The starting design was a 70-residue helical minibinder directed at glycolipid transfer protein isoform X1 from Zygoptera.

Target sequence: MSELSGDVSVVECDTFFTTTQKPFPKLTADGKIETKPFLEAAEGVVALVEFYGPVFFCVRDDMMGNIQKLKKVYDEDPSKYFYLDDMILSEKAQGGRIASDSLLWLRRGLELFRVFYTYLIEETRAGTVTDDVRPLLRKAYQETLAAYHGWVTKQLFKLVCQMLPCRKDLMLGLALGQDDIESTVIRHMSSFVVDLKCNTQAVYKLYKDNDIELDTMA

Starting binder sequence: FRSFFDAEAADDEEAALEFLERLLAAMWEDRDDELDELLEETIEEFDDNGYDELAEAFEEFREEAREAHR

Backbone model:
């Protein structure tokens, strides 16, 4: 009996990114964002924040509040609001701000985690990891949300950041408790971050191209 | 992220006081000397910048956390 040759099947372990975390949608050819999968993916980011500890529940609650406001709008007419673009532009035409304000702050929150994950990936691939990843979150904050926060909120974020779990615990959570699959976690995270970035950039472009407020302060 | 601590908070100071309740819960489980040092620095920053009520509230919280940890 001849042996099969040359083809090695690799069975990848599940991670957080293949289970609870749904991917952000691929954009359409003209750059539109499908609403339902976007909100489902955003809920996955919120779910991960819940593992960061009770101090981060303020982050969870803020992000979920914005998601719920967008879901309420979507549920009023799912076919009309099949794309986030159409939801936001319809609201602008009617003089409302609920969806556009919610999506603005949701995008900003998602950008924090995108940048943080990007730094985690970069350190891992460079072989320069440390167990204390709080400096990475602090740097991500300075590059994303800090510009939109007042001085008191900036002080409070320092305390929030101090409570971030160590890299070992974060990676184990993303691995769903499985040993020795960090390379799989990083590969999955990298693919997720690509789609997340495309979506946050598309939201930014939507607002910029349509003169929707991008610089609202807290 | 408009308000880290309560989407219905009227201002940053109200949000900061709501945050103290969450911080107390978190620190009750585990002592962190680096967090304590950062908390001291935060209290000083509030005091130096005229947030006297926040500085006092955070100082009272800090003392409670230190005592509870024994």
């Amino acid at each position: 009996m001849s042996e099969l040759s040359g083809d090695v099947s690799v069975v990848e372990c599940d991670t957080f990114f293949t289970t609870t975390q749904k991917p952000f949608p691929k954009l359409t050819a003209d750059g539109k964002i499908e609403t339902k999968p976007f909100l489902e993916a955003a809920e996955g980011v919120v779910a991960l924040v819940e593992f960061y500890g009770p101090v981060f529940f303020c982050v969870r609650d803020d992000m979920m509040g914005n998601i719920q406001k967008l879901k309420k709008v979507y549920d009023e007419d799912p076919s009309k609001y099949f794309y986030l673009d159409d939801m936001i532009l319809s609201e602008k035409a009617q003089g409302g701000r609920i969806a556009s304000d919610s999506l603005l702050w949701l995008r900003r929150g998602l950008e924090l985690f995108r940048v943080f994950y990007t730094y985690l990936i970069e350190e891992t691939r460079a072989g320069t990891v440390t167990d204390d990843v709080r400096p990475l979150l602090r740097k991500a904050y300075q590059e994303t949300l800090a510009a939109y926060h007042g001085w008191v909120t900036k002080q409070l974020f320092k305390l929030v950041c101090q409570m971030l779990p160590c890299r070992k615990d974060l990676m184990l959570g993303l691995a769903l408790g499985q040993d020795d699959i960090e390379s799989t976690v990083i590969r999955h995270m990298s693919s997720f971050v690509v789609d997340l970035k495309c979506n946050t950039q598309a939201v930014y472009k939507l607002y910029k191209d349509n003169d929707i407020e991008l610089d609202t302060m807290a | 992220f408009r308000s880290f601590f309560d989407a219905e908070a009227a201002d940053d100071e109200e949000a900061a006081l709501e945050f103290l309740e969450r911080l107390l819960a978190a620190m009750w489980e585990d002592r962190d000397d680096e967090l304590d040092e950062l908390l001291e620095e935060t209290i000083e920053e509030f005091d130096d910048n005229g947030y006297d009520e926040l500085a006092e509230a955070f100082e009272e919280f800090r003392e409670e956390a230190r005592e509870a940890h024994r």

The binder's N-terminal loop lay against target Cys58, Val59 and Trp105. Its first helix covered a hydrophobic patch around target Phe57 and Leu156, while its second helix and the following loop enclosed target Trp151. All structures and binding outcomes here came from computation, and none was measured. Every edit was made to the binder, starting from the running best.

## Design 1

The edits were Glu34 to Leu and Tyr51 to Leu. Glu34 had formed a salt bridge with target Arg134, and Tyr51 had rested on target Trp151 and Val152. Given these edits, binding was expected to diminish. The variant could not be placed reliably, perhaps because it lacked the charge pair, the ring or both.

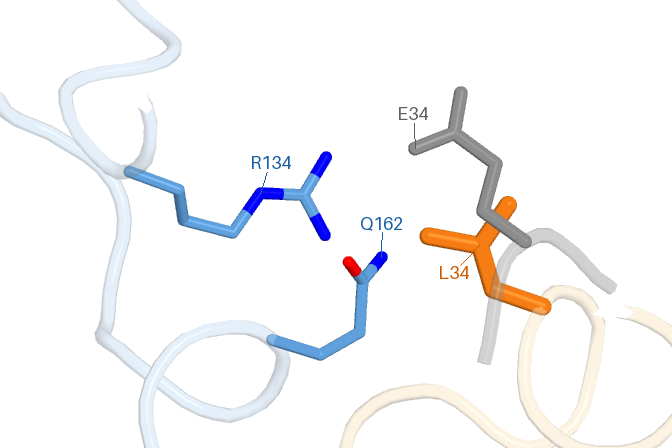
Glu34 to Leu, overlaid on the earlier pose near target Arg134 and Gln162, with the old side chain gray, the new one orange and target residues blue. In every panel, a dashed line is a polar contact in that particular model; only those that persist from model to model count as bonds in the text.

## Design 2

Phe5 to Leu was paired with Glu29 to Pro. Phe5 had touched target Cys58 and Leu156, whereas Glu29 had no lasting partner. Next to the running best, this variant was predicted to bind far better, and both edits were kept. Leu5 met target Trp105, and binder Ser3 gained a backbone hydrogen bond to target Asp62. The loop may have settled more favorably, although proline's stiffening of the backbone could also have contributed.

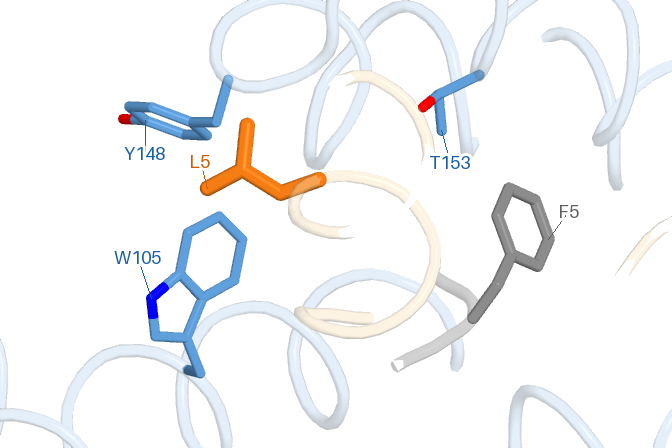
Phe5 to Leu, overlaid on the new pose, with target Trp105, Tyr148 and Thr153.

## Design 3

This design combined Arg2 to Gly with Asn49 to Arg. Arg2 had contacted target Asp62 and Trp105 and formed a salt bridge with Asp101; Asn49 had touched target Trp151. The edits probably impaired binding and were dropped. Arg49 stayed on Trp151, but Gly2 only grazed Asp62, suggesting that the loop had lost an anchor.

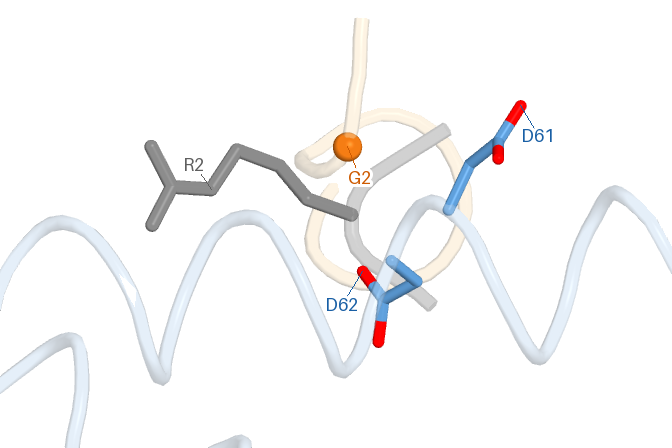
Arg2 to Gly, overlaid on the new pose, with target Asp61 and Asp62.

## Design 4

Arg2 to Lys accompanied Phe19 to Ala. Arg2 held the same partners as before, and Phe19 had lain against target Phe57, Cys58 and Leu156. After these edits, the binder showed a large predicted loss in affinity. Lys2 retained target Asp62 and Trp105 but not the salt bridge, and Ala19 made no stable contact. An unfilled hydrophobic patch likely accounted for part of the loss.

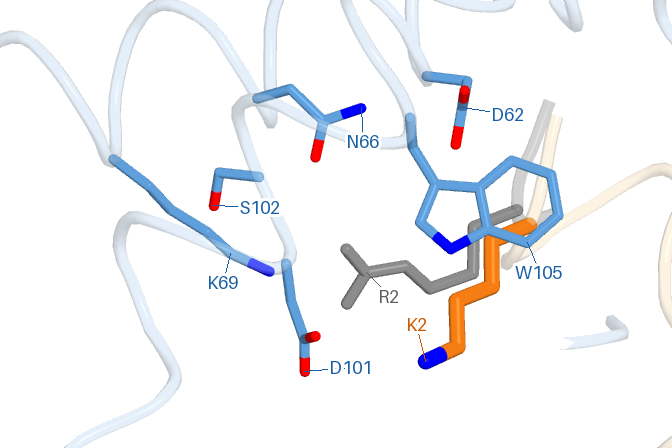
Arg2 to Lys among target Asp62, Asn66, Lys69, Asp101, Ser102 and Trp105.

## Design 5

The edits were Thr42 to Gln and Tyr51 to Val. Thr42 had brushed target Gln155 and Leu159, and Tyr51 had covered target Trp151 and Val152. The variant was modelled to bind much worse. No reliable placement emerged, again consistent with a need for the ring at position 51, though Gln42 was not tested separately.

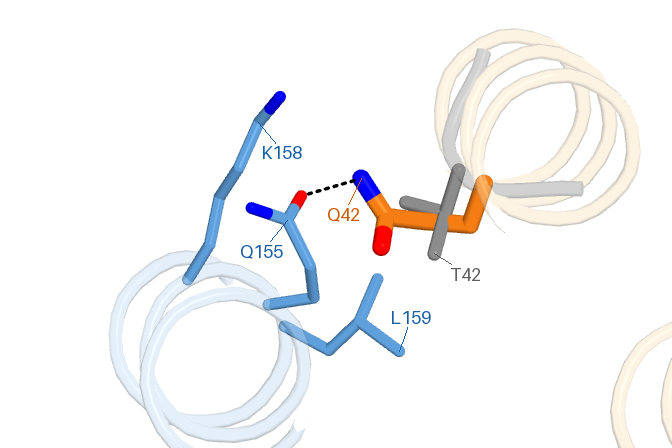
Thr42 to Gln beside target Gln155, Lys158 and Leu159.

## Design 6

Phe4 to Ser was joined by Leu23 to Gln. Phe4 had contacted target Cys58 and Thr153, and Leu23 target Val55 and Leu159. Given these edits, sharply diminished binding was expected. The binder shifted, Ser4 disengaged, and Gln23 lay against target Pro54 and Val55. Polar side chains presumably suited this largely nonpolar surface poorly.

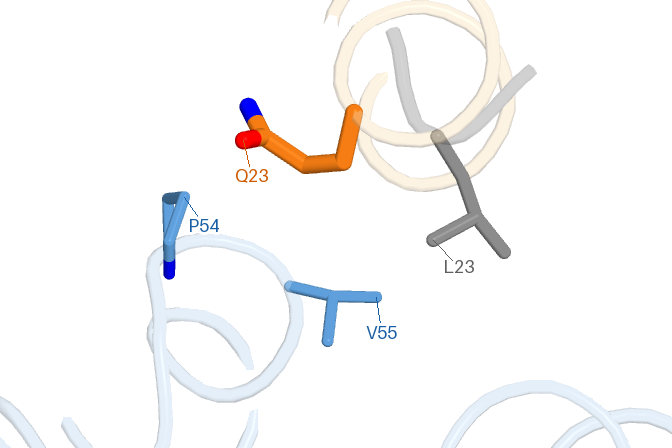
Leu23 to Gln, overlaid on the new pose, with target Pro54 and Val55.

## Design 7

This design carried Asp6 to Ser and Asp30 to Phe. Asp6 had lacked a consistent partner, and Asp30 had grazed target Met163. The variant was predicted to bind better and became the running best. Ser6 hydrogen-bonded to target Asp62 and touched Trp105, while Phe30 reached target Pro54. A neutral hydroxyl could plausibly approach Asp62 where a carboxylate would be repelled, and the ring added nonpolar contact.

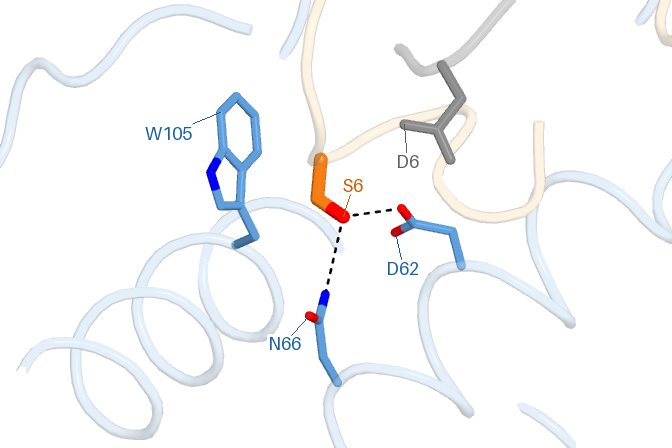
Asp6 to Ser, overlaid on the new pose, with target Asp62, Asn66 and Trp105.

## Design 8

Asp33 to Pro was paired with Asn49 to Arg. Asp33 had made no regular contact, and Asn49 had touched target Trp151. These edits probably weakened binding. Arg49 kept that contact and Pro33 made none, but binder Phe30 and Leu35 lost target Pro54 and Met163, respectively. Proline may have distorted the second helix.

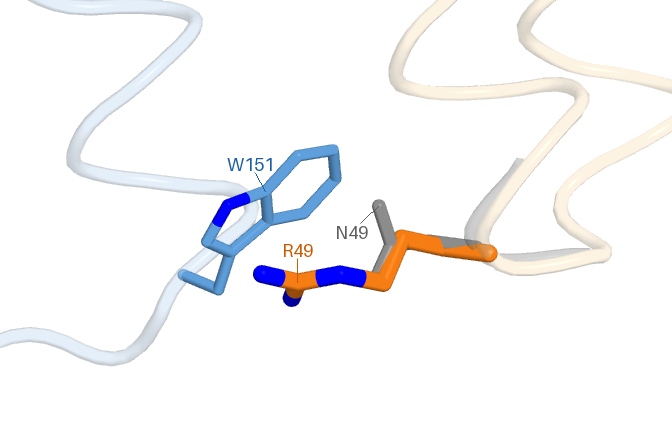
Asn49 to Arg beside target Trp151.

## Design 9

The edits were Arg22 to Phe and Ala26 to Val. Arg22 had rested on target Phe57 and formed a salt bridge with Asp61; Ala26 had touched target Val55 and Phe57. Afterward, predicted affinity fell steeply. Val26 met target Pro54 and Val55, which Phe22 only skimmed. Losing the charge pair or crowding position 26 may have pulled the helix off Phe57.

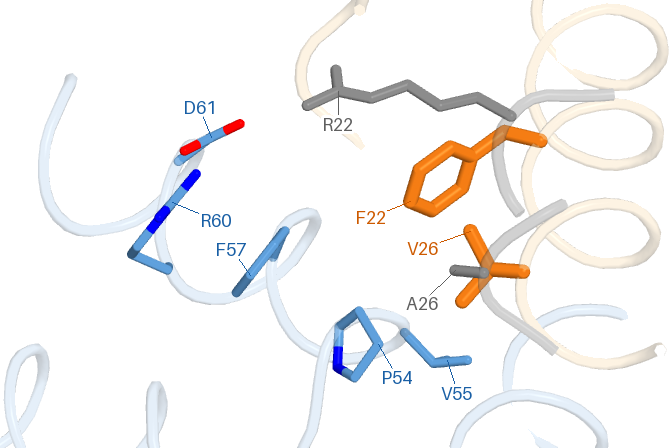
Ala26 to Val and Arg22 to Phe, with target Pro54, Val55, Phe57, Arg60 and Asp61.

## Design 10

Ser3 to Pro accompanied Tyr51 to Phe. Ser3 had brushed target Asp62, and Tyr51 had covered target Trp151 and Val152. The variant was computed to bind about as well and was not adopted. Both positions kept their contacts, suggesting that the ring at 51 mattered more than its hydroxyl.

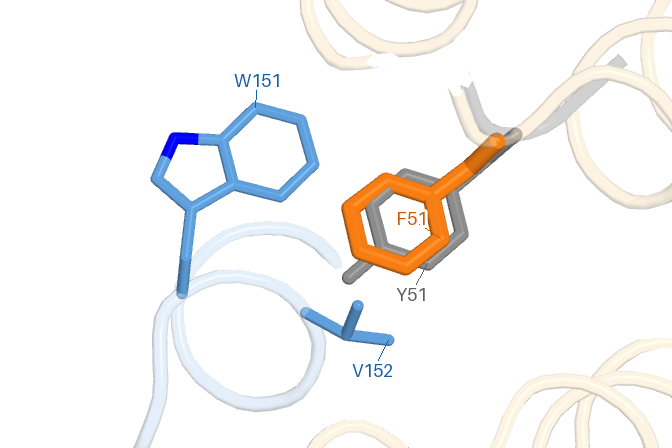
Tyr51 to Phe against target Trp151 and Val152.

## Design 11

This design combined Ser6 to Asp with Asn49 to Asp. Ser6 had engaged target Asp62 and Trp105, and Asn49 target Trp151. Given these edits, binding was expected to be greatly diminished. Asp49 remained on Trp151, but Asp6 detached and binder Phe4 lost much of its packing. Repulsion between Asp6 and target Asp62 may have displaced the loop.

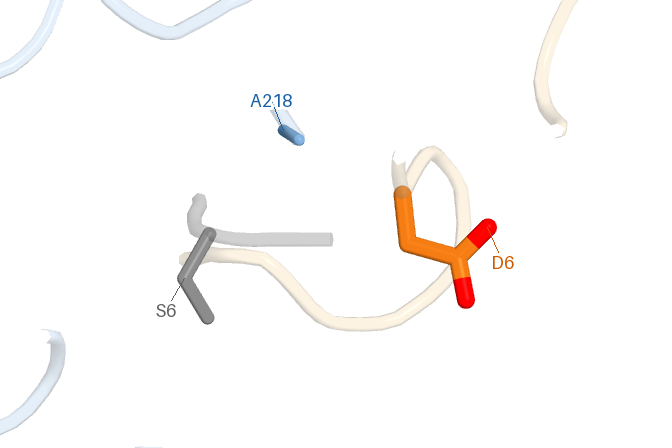
Ser6 to Asp, overlaid on the new pose, with target Ala218.

## Design 12

The edits were Phe4 to Met and Phe46 to Leu. Phe4 had nestled among target Cys58, Thr153, Leu156, Phe157 and Val160, while Phe46 had touched target Trp151 and Gln155. Next to the running best, the variant was predicted to bind worse. Met4 retained only Thr153 and Leu156, and Leu46 only Trp151. Neither appeared to fill the space left by a ring.

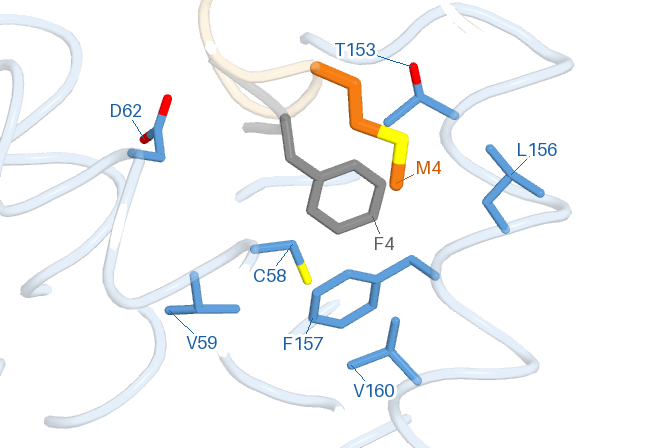
Phe4 to Met among target Cys58, Val59, Asp62, Thr153, Leu156, Phe157 and Val160.

## Design 13

Glu8 to Leu was paired with Tyr51 to Leu. Glu8 had grazed target Ala218, and Tyr51 had spanned target Trp151 and Val152. The pair probably impaired binding. Leu51 kept only Trp151, Leu8 brushed Val152, and binder Phe1 took over part of Phe4's site. Reduced coverage at 51 and the rearranged loop were both plausible causes.

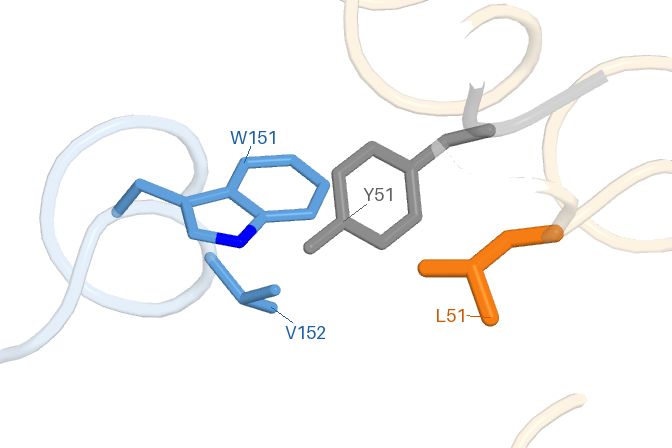
Tyr51 to Leu beside target Trp151 and Val152.

## Design 14

Ala9 to Val accompanied Asn49 to Arg. Ala9 had skimmed target Ala218, and Asn49 had touched target Trp151. After these edits, the binder showed a predicted gain in affinity, and both were kept. Val9 settled on target Val152 and Arg49 stayed on Trp151. Binder Arg2 gained a salt bridge with target Asp61, and binder Glu8 hydrogen-bonded to target Gly150. Val9 may have steadied the loop, but Arg49's share was unclear, since it had also appeared in two lower-ranked designs.

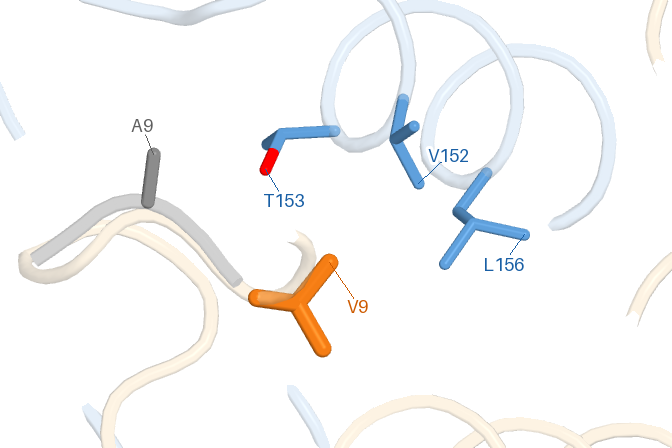
Ala9 to Val, overlaid on the new pose, with target Val152, Thr153 and Leu156.

## Design 15

The edits were Leu5 to Phe and Glu8 to Ile. Leu5 had contacted target Asp62, Leu145 and His149, and Glu8 had hydrogen-bonded to target Gly150 and Thr153. The variant was modelled to bind much worse. The pose moved, with Phe5 occupying Phe4's former site and Ile8 touching target Leu156. Competing rings and lost hydrogen bonds likely unsettled the loop.

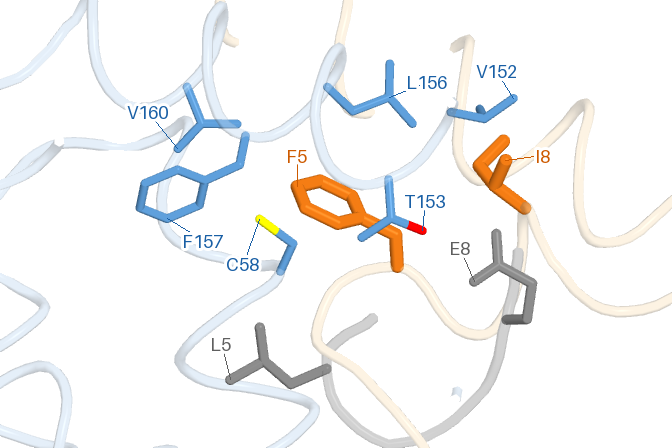
Leu5 to Phe and Glu8 to Ile, overlaid on the new pose, with target Cys58, Val152, Thr153, Leu156, Phe157 and Val160.

## Design 16

Phe4 to Leu was combined with Glu45 to Val. Phe4 had filled the site between target Cys58 and Val160, and Glu45 had touched target Trp151. Given these edits, far weaker binding was expected. Val45 stayed on Trp151, but Leu4 traded Val160 for target Val59, the binder shifted, and its Arg2 lost target Asp61 and Asp62. Leucine may have seated the loop less well than a ring.

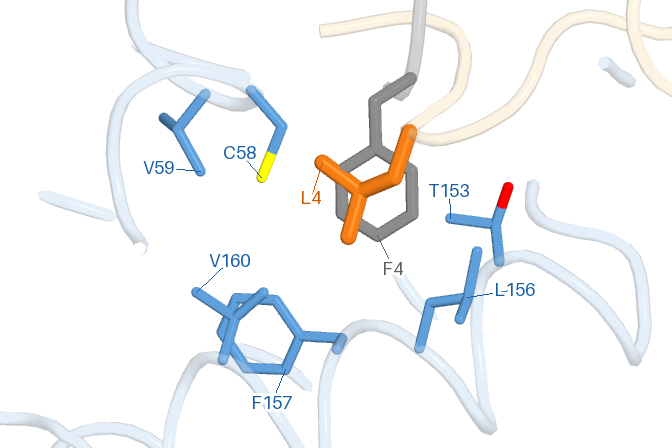
Phe4 to Leu among target Cys58, Val59, Thr153, Leu156, Phe157 and Val160.

## What the predictions favored

Design 14 was the best overall, with a confidently modelled interface and far better predicted binding than the start. It carried Phe5 to Leu, Asp6 to Ser, Ala9 to Val, Glu29 to Pro, Asp30 to Phe and Asn49 to Arg.

Final binder sequence: FRSFLSAEVADDEEAALEFLERLLAAMWPFRDDELDELLEETIEEFDDRGYDELAEAFEEFREEAREAHR

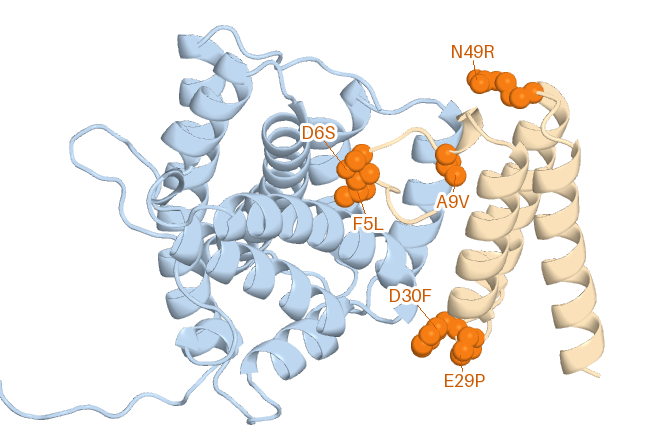
The final complex, with the target pale blue, the binder pale orange and side chains that differ from the start as orange spheres.

Because edits came in pairs, individual preferences remained inferences. On the target's hydrophobic face around Phe57, Cys58, Leu156 and Val160, the predictions favored binder Phe4, Phe19 and Leu23, with a small residue at 26. Around target Trp151 and Val152, they favored Val9, Phe46 and either Tyr or Phe at 51. Near the acidic target pair Asp61 and Asp62, they favored arginines at 2 and 22, leucine at 5 and a neutral hydrogen-bond donor at 6. Binder Glu8 and Glu34 supplied polar links to target Thr153 and Arg134, respectively.

The predictions argued against removing the rings at 4, 19, 46 or 51, making 4 or 23 polar, restoring Phe5 or Asp6, and placing proline at 33 in the second helix.